# Mutating a nanobody against the pilus assembly protein PilZ

The target was PilZ from *Methylobacterium iners*, possibly a single domain of it: MDANLRKFPRQNAFKIGVIRIDNCSPDIECLIWDDSEAGARIEPIGEDAVPDEFELFLDDLQARRSCRVIWRQGRKIGVVFTV

The starting binder was a nanobody (VHH): EVQLVESGGGLVQPGGSLRLSCAASGFTISSYQMAWFRQAPGKEREGVSGILPRHDATYYADSVKGRFTISSDNAKNTVYLQMNSLRPEDTAVYYCARGRLRISGYFLPSSYDYWGKGTLVTVSS

This is the structural model for those sequences.
């Protein structure tokens, strides 16, 4: 099966996410480049440091998942969902 | 002084193509969110496409998906809009806009703080 069928091209390459570190830190907007049941590839917007563990809001901010970073490459971060 | 200067508009037949340019000065586009809006006669200004050049992240209105492509050249401090398969309903004044580096509300005109004067695109037989 063709990924991203040509009849329905994916125009926006990302979804919008929000990173929450804790209740005392400002939330950080991010781009979600890919996501699956097991994890996501994300890119924080801005210059704020993103720790190795955090909460990610996705699915139009309707879902909340606990995350652990498994790799970093430039501004992109690979995470796994821990619950 | 912040300036945005659009160019590349003109008269084109349906099915044709145009490439719009937005030359920015007084700031570095890679530090901002850049977008194209358009306003047709009798209609409200609407978002067309935008880009976060630092992130190479692009977005499009549903009405232009698959036909228009936004890009940037950071060395030239310029944003482009390649418009293919043009239709009469694409006729409008096209505006380049600069906004805060934020993704929420990316098609709200109020998210953008500087605007060019616009370039007219007319799609007609």
């Amino acid at each position: 099966m063709d990924a991203n069928l040509r009849k329905f091209p994916r125009q926006n390459a990302f979804k919008i996410g929000v990173i929450r570190i804790d209740n005392c830190s400002p939330d950080i907007e991010c781009l979600i480049w890919d996501d699956s049941e097991a994890g996501a590839r994300i890119e924080p917007i801005g210059e704020d440091a993103v720790p190795d563990e955090f909460e990610l809001f996705l699915d139009d901010l309707q879902a909340r998942r606990s995350c652990r970073v498994i790799w970093r490459q430039g501004r992109k971060i690979g995470v796994v969902f821990t619950v | 002084e912040v300036q945005l200067v659009e160019s590349g508009g003109g008269l084109v037949q349906p099915g044709g193509s145009l490439r719009l340019s937005c030359a920015a000065s007084g700031f570095t586009i890679s530090s901002y969110q850049m977008a194209w809006f358009r306003q047709a006669p009798g209609k409200e200004r609407e978002g067309v496409s935008g880009i976060l050049p630092r992130h190479d992240a692009t977005y499009y209105a549903d009405s232009v998906k698959g036909r228009f492509t936004i890009s940037s050249d950071n060395a030239k401090n310029t944003v482009y809009l390649q418009m293919n398969s043009l239709r009469p309903e694409d006729t409008a004044v096209y505006y380049c806009a600069r906004g805060r580096l934020r993704i929420s509300g990316y098609f709200l005109p109020s998210s953008y703080d500087y605007w060019g004067k616009g370039t007219l695109v007319t799609v007609s037989s």

The target site combined exposed hydrophobic side chains (Phe14, Ile16, Leu31, Trp33 and Ile45) with charged ones (Glu29, Glu43, Glu47 and Arg75). The nanobody engaged it mainly through its CDR2 and CDR3 loops, while framework residues Tyr60 and Lys65 rested against the target's Gln11. Numbering is sequential along each chain and follows no antibody scheme.

All structures and outcomes here are a model's predictions, plausible but unconfirmed by experiment. Each variant was made from, and compared with, the best design so far, called the template. Mutations always refer to the nanobody.

## 1. p.Arg54Ser

Arg54, in CDR2, formed a salt bridge with the target's Glu47 and lay against its Arg75, despite their shared charge. With serine there, predicted binding was far weaker, and the nanobody could not be placed reliably. Losing the salt bridge and the long side chain probably cost more than was gained by relieving the repulsion.

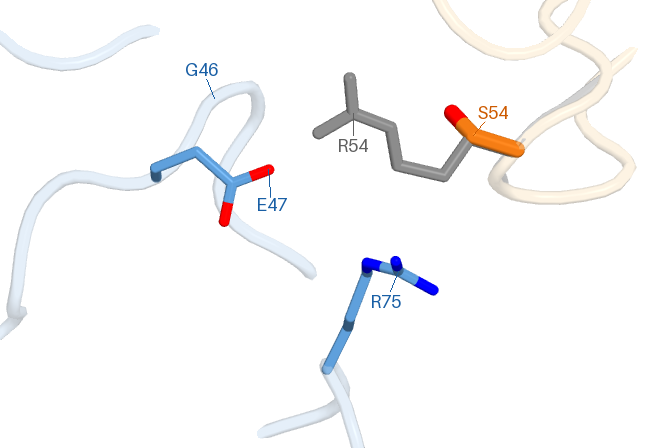
The p.Arg54Ser variant overlaid on the template's pose near Glu47 and Arg75, with the old side chain gray, the new one orange and target residues blue. Each close-up shows one of several predicted models, with close polar atoms joined by dashes; some don't hold up in repeat predictions, and the text doesn't count them.

## 2. p.His55Phe

Next along CDR2, His55 touched the target's Leu31 and Glu43 and hydrogen-bonded to the latter. The variant scored below the template, with an uncertain binding geometry. Phenylalanine keeps a ring but cannot donate a hydrogen bond, which may matter beside a carboxylate.

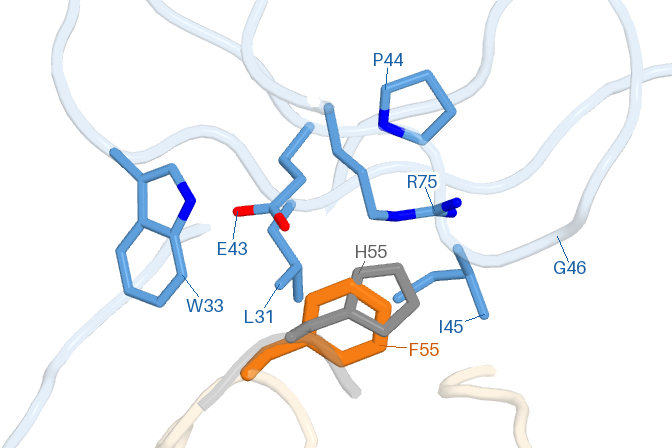
The p.His55Phe mutation among the target's Leu31, Glu43 and Ile45.

## 3. p.Ile103Phe

In CDR3, Ile103 nestled among the target's Phe14, Ile16, Glu29 and Ile45, with a backbone hydrogen bond to Glu29. Phenylalanine was predicted to impair binding, and no dependable arrangement emerged. Both residues are hydrophobic, so the likelier problem was the ring's size and shape.

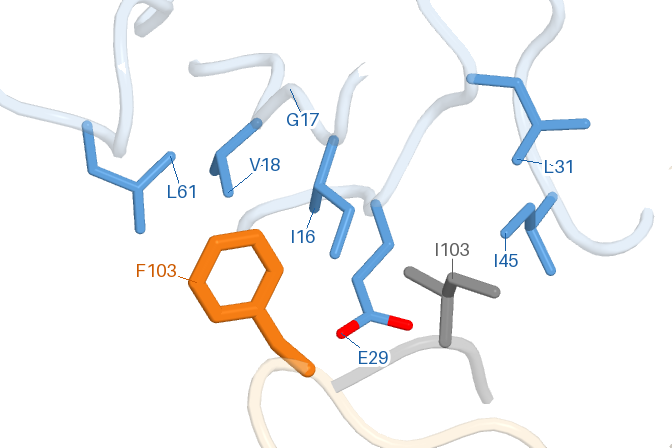
The p.Ile103Phe variant overlaid on the template's pose near Ile16, Glu29 and Ile45.

## 4. p.Ala57Phe

The methyl group of Ala57, in CDR2, met the target's Phe14 and Trp33. This variant greatly underperformed in silico, and its position on the target was unclear. A small residue that already touches its neighbors may have no room to grow.

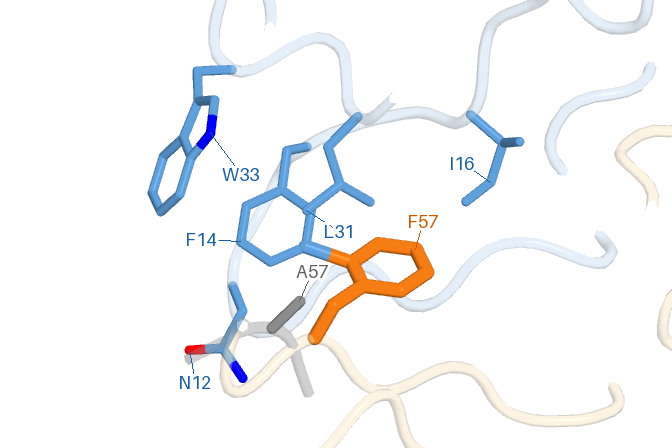
The p.Ala57Phe mutation beside the target's Phe14, Leu31 and Trp33.

## 5. p.Arg102Lys

Arg102, in CDR3, only grazed the target's Glu29. The lysine variant was predicted to bind better and became the template. Lys102 kept the positive charge and the same marginal contact, so the contacts did not explain the gain.

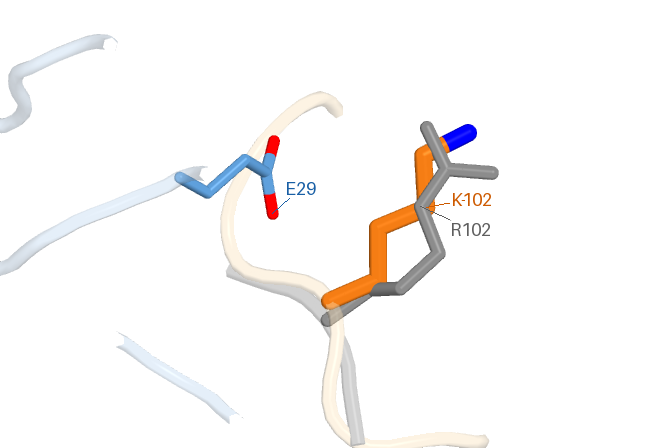
The p.Arg102Lys mutation near the target's Glu29.

## 6. p.His55Tyr and p.Ile103Leu

This variant changed both His55, the hydrogen-bond partner of the target's Glu43, and Ile103, which sat among its Phe14, Ile16, Glu29 and Ile45. It outperformed the template in silico, and both mutations were carried forward.

Tyr55 still touched Leu31 and Glu43, now reached Ile45, and hydrogen-bonded to the backbone of Gly46 instead of to Glu43. Leu103 exchanged Phe14 for Leu31 and kept its other contacts, while the nanobody's Ala57 also gained Leu31. Fuller coverage of Leu31 and Ile45 may have helped, but neither mutation could be credited separately.

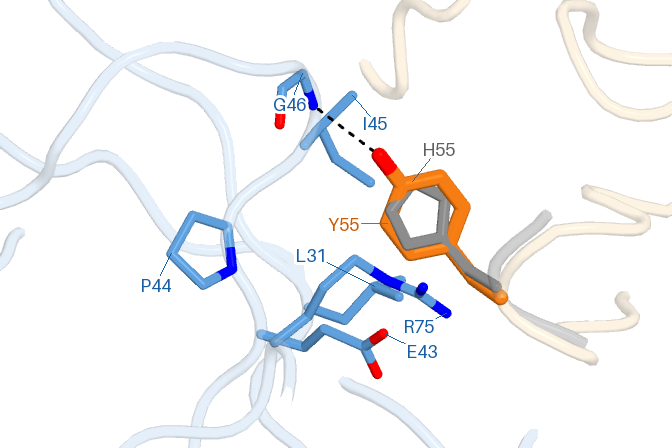
The p.His55Tyr mutation with the target's Leu31, Glu43, Ile45 and Gly46.

## 7. p.Leu103Tyr

Leu103 now lay against the target's Ile16, Glu29, Leu31 and Ile45. With tyrosine in its place, the design scored far below the template and had no trustworthy placement. Together with variant 3, this suggested a space suited to branched aliphatic side chains and too tight for a ring.

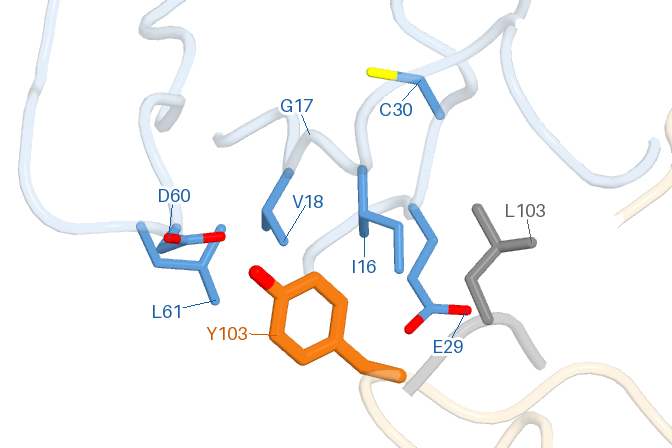
The p.Leu103Tyr variant overlaid on the template's pose near Ile16, Val18 and Glu29.

## 8. p.Tyr55His and p.Leu103Tyr

Here Tyr55, hydrogen-bonded to the target's Gly46, reverted to histidine, and tyrosine again replaced Leu103 beside Ile16 and Leu31. Predicted binding was much weaker, and the docking remained uncertain. Since p.Leu103Tyr alone had caused a large drop, the result showed little about histidine except that it offered no rescue.

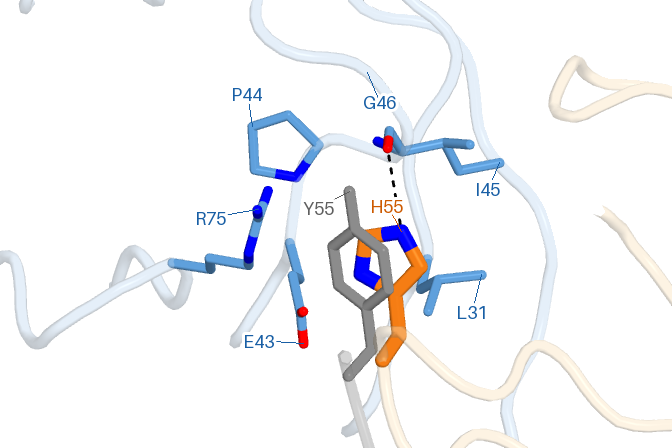
The p.Tyr55His mutation near the target's Leu31, Glu43 and Gly46.

## 9. p.Tyr55Ile and p.Tyr106Asp

Tyr55 covered the target's Leu31, Glu43 and Ile45, while Tyr106, in CDR3, leaned on Ile16. The pair was predicted to impair binding severely, leaving no credible model of the complex. Isoleucine cannot make a side-chain hydrogen bond to Gly46, and aspartate would put a charge against hydrophobic Ile16. Either could have been responsible.

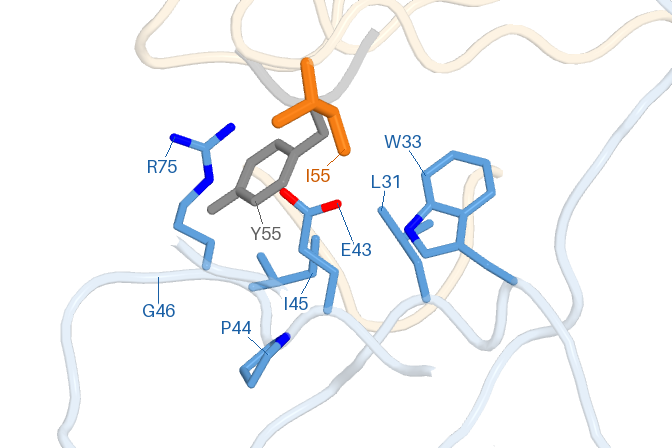
The p.Tyr55Ile mutation overlaid on the template's pose near Leu31, Ile45 and Gly46.

## 10. p.Leu101Met and p.Leu103Phe

In CDR3, Leu101 just brushed the target's Ile45, whereas Leu103 sat among Ile16, Glu29, Leu31 and Ile45. The variant was predicted to bind far worse, and its orientation was unresolved. Earlier results made the ring at 103 the main suspect, although methionine was not tested alone.

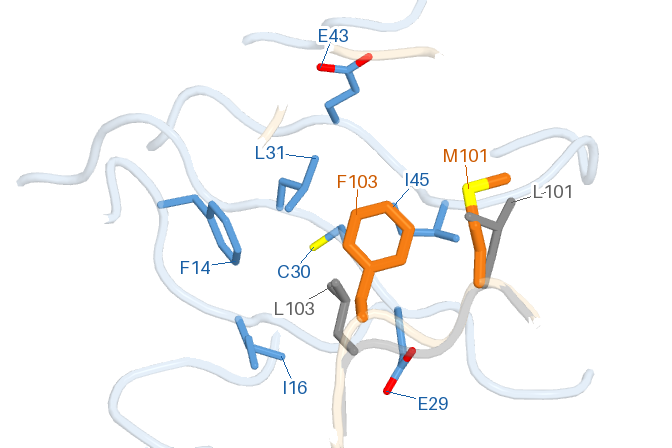
The p.Leu101Met and p.Leu103Phe mutations overlaid on the template's pose near Ile16, Leu31 and Ile45.

## 11. p.Ser104Arg

Ser104, in CDR3, hydrogen-bonded to the target's Glu29 through both backbone and side-chain interactions. Arginine was predicted to improve binding, and this variant became the template.

Arg104 kept the backbone hydrogen bond, formed a salt bridge with Glu29 and lay against Val18. Elsewhere, the nanobody's Tyr106 gained contact with Phe14, and its Arg54 came close to the like-charged Arg75, as it had at the start. Arginine probably suited this spot because its tip could pair with the acid while its long stem covered hydrophobic surface.

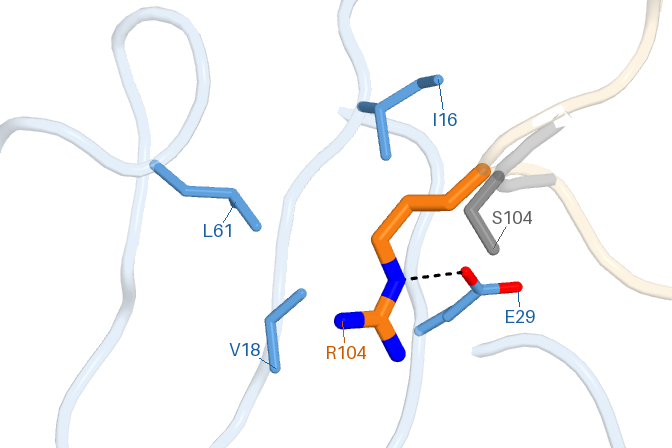
The p.Ser104Arg mutation with the target's Val18 and Glu29.

## 12. p.Leu52Phe and p.Tyr59His

Within CDR2, Leu52 made only glancing contact with the target's Ile45, and Tyr59 rested on Phe14. The double mutant scored far below the template.

The nanobody shifted on the target, and neither new residue held a consistent contact. Tyr60 lost its backbone hydrogen bond to the target's Asn12, Arg104 left Val18, and Tyr106 left Phe14. Added bulk at 52 or a smaller, more polar ring at 59 could have unsettled the interface.

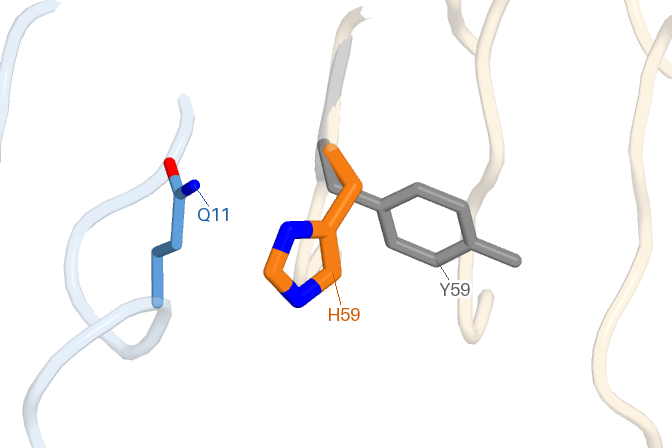
The p.Tyr59His mutation near the target's Gln11, with the template overlaid on the variant's pose.

## 13. p.Arg54Trp and p.Arg104Ile

Both arginines formed salt bridges, Arg54 with the target's Glu47 and Arg104 with its Glu29. In this template, Arg54 also had a backbone hydrogen bond to Arg75. Replacing both made predicted binding far weaker, with no reliable placement. Neither new side chain can pair with a glutamate's charge, a likely cause, though the two losses could not be separated.

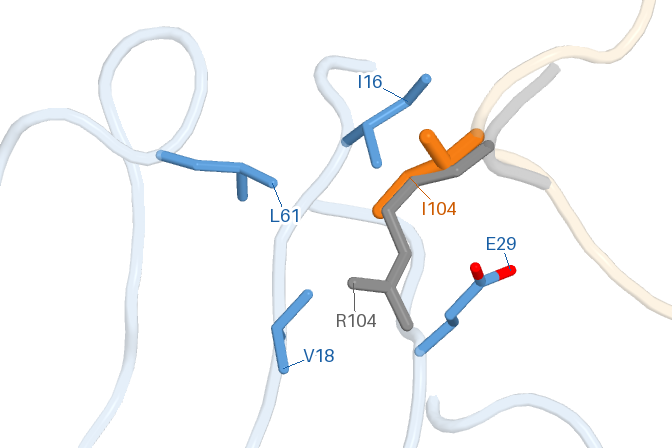
The p.Arg104Ile mutation near the target's Ile16, Val18 and Glu29.

## 14. p.Tyr55Asn and p.Tyr106Met

Tyr55 spanned the target's Leu31, Glu43, Ile45 and Arg75 and hydrogen-bonded to Gly46, while Tyr106 covered Phe14 and Ile16. The variant underperformed in silico by a wide margin.

Asn55 touched Leu31 and hydrogen-bonded to Glu43, as histidine had, but fell short of Ile45, Gly46 and Arg75. Met106 kept the tyrosine's partners. The nanobody's Leu52 settled against Ile45, but Arg54 lost its backbone hydrogen bond to Arg75 and Arg104 left Val18. The shorter reach at 55 was a plausible cause, although methionine may have contributed.

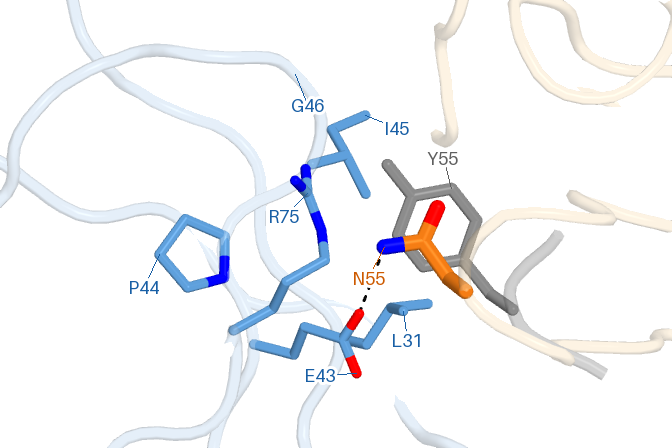
The p.Tyr55Asn mutation with the target's Leu31, Glu43, Ile45 and Gly46.

## 15. p.Asp56Glu and p.Leu103Phe

Asp56, in CDR2, skimmed the target's Trp33, and Leu103 was by now surrounded by Phe14, Ile16, Glu29, Cys30, Leu31 and Ile45. This combination was predicted to bind much worse, and the model could not position it with confidence. Crowding at 103 again seemed likely, leaving the effect of the longer acid at 56 unknown.

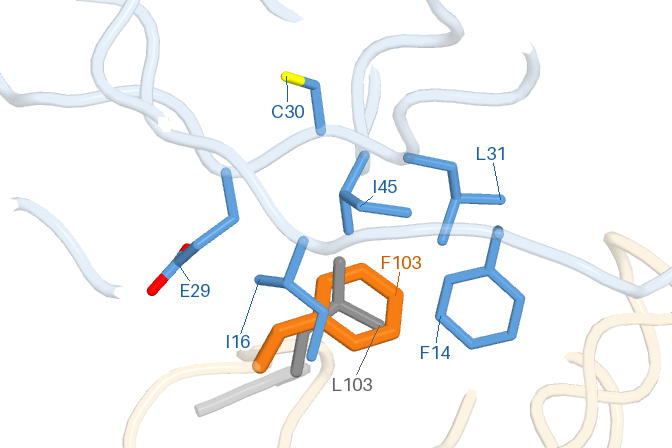
The p.Leu103Phe mutation among the target's Phe14, Ile16, Leu31 and Ile45.

## 16. p.Leu101Tyr

In this template, Leu101 rested against the target's Ile45. Predicted binding with tyrosine was essentially unchanged, so leucine was retained. Tyr101 touched the same residue, suggesting a position with room for a ring but little to gain from one.

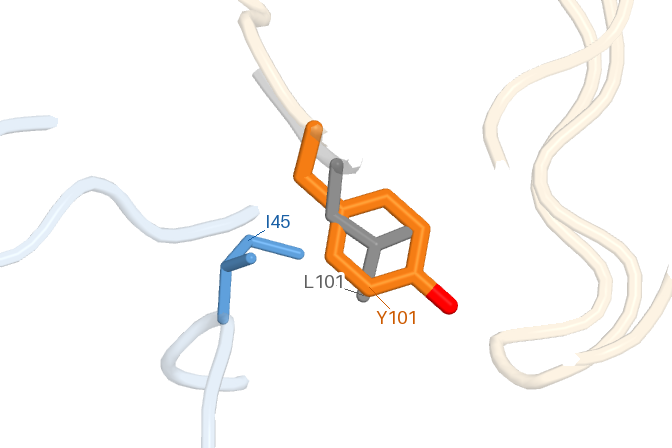
The p.Leu101Tyr mutation beside the target's Ile45.

## The best design and what the predictions favor

Variant 11 was the best overall, carrying p.His55Tyr, p.Arg102Lys, p.Ile103Leu and p.Ser104Arg. It scored far above the starting nanobody, and its interface was modelled with confidence.

Its sequence was: EVQLVESGGGLVQPGGSLRLSCAASGFTISSYQMAWFRQAPGKEREGVSGILPRYDATYYADSVKGRFTISSDNAKNTVYLQMNSLRPEDTAVYYCARGRLKLRGYFLPSSYDYWGKGTLVTVSS

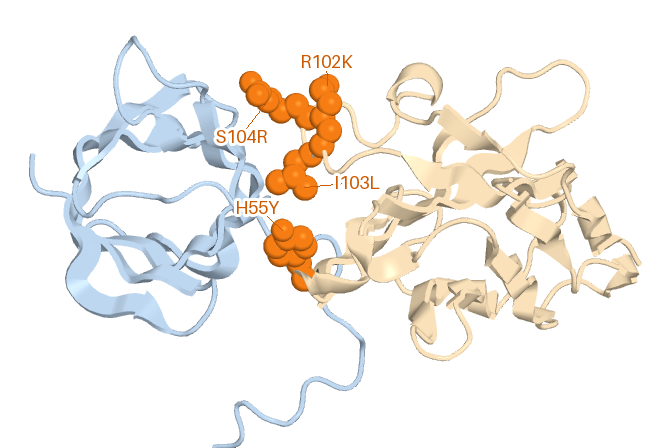
The whole final complex, with the target pale blue, the nanobody pale orange and the side chains that differ from the start as orange spheres.

The predictions favored a close fit over the target's hydrophobic patch. Nanobody position 103 called for a branched aliphatic residue, with leucine in the best design, and a backbone hydrogen bond to Glu29. Position 57 favored alanine over phenylalanine against Phe14 and Trp33. At 55, the best design used a ring with a polar tip, tyrosine, to cover Leu31 and Ile45 and reach the Gly46 backbone.

Around that patch, the predictions favored arginines at 54 and 104, paired with the target's Glu47 and Glu29. Lysine was preferred at 102 for unclear reasons, and 101 accepted leucine or tyrosine. Tyr59 and Tyr106 covered the target's Phe14, though they were only changed alongside other residues, and the framework contacts of Tyr60 and Lys65 were never tested.

On these predictions, the changes to avoid were aromatic rings at 103, bulk at 57, loss of the hydrogen-bonding ring at 55, and removal of the positive charges facing the target's glutamates.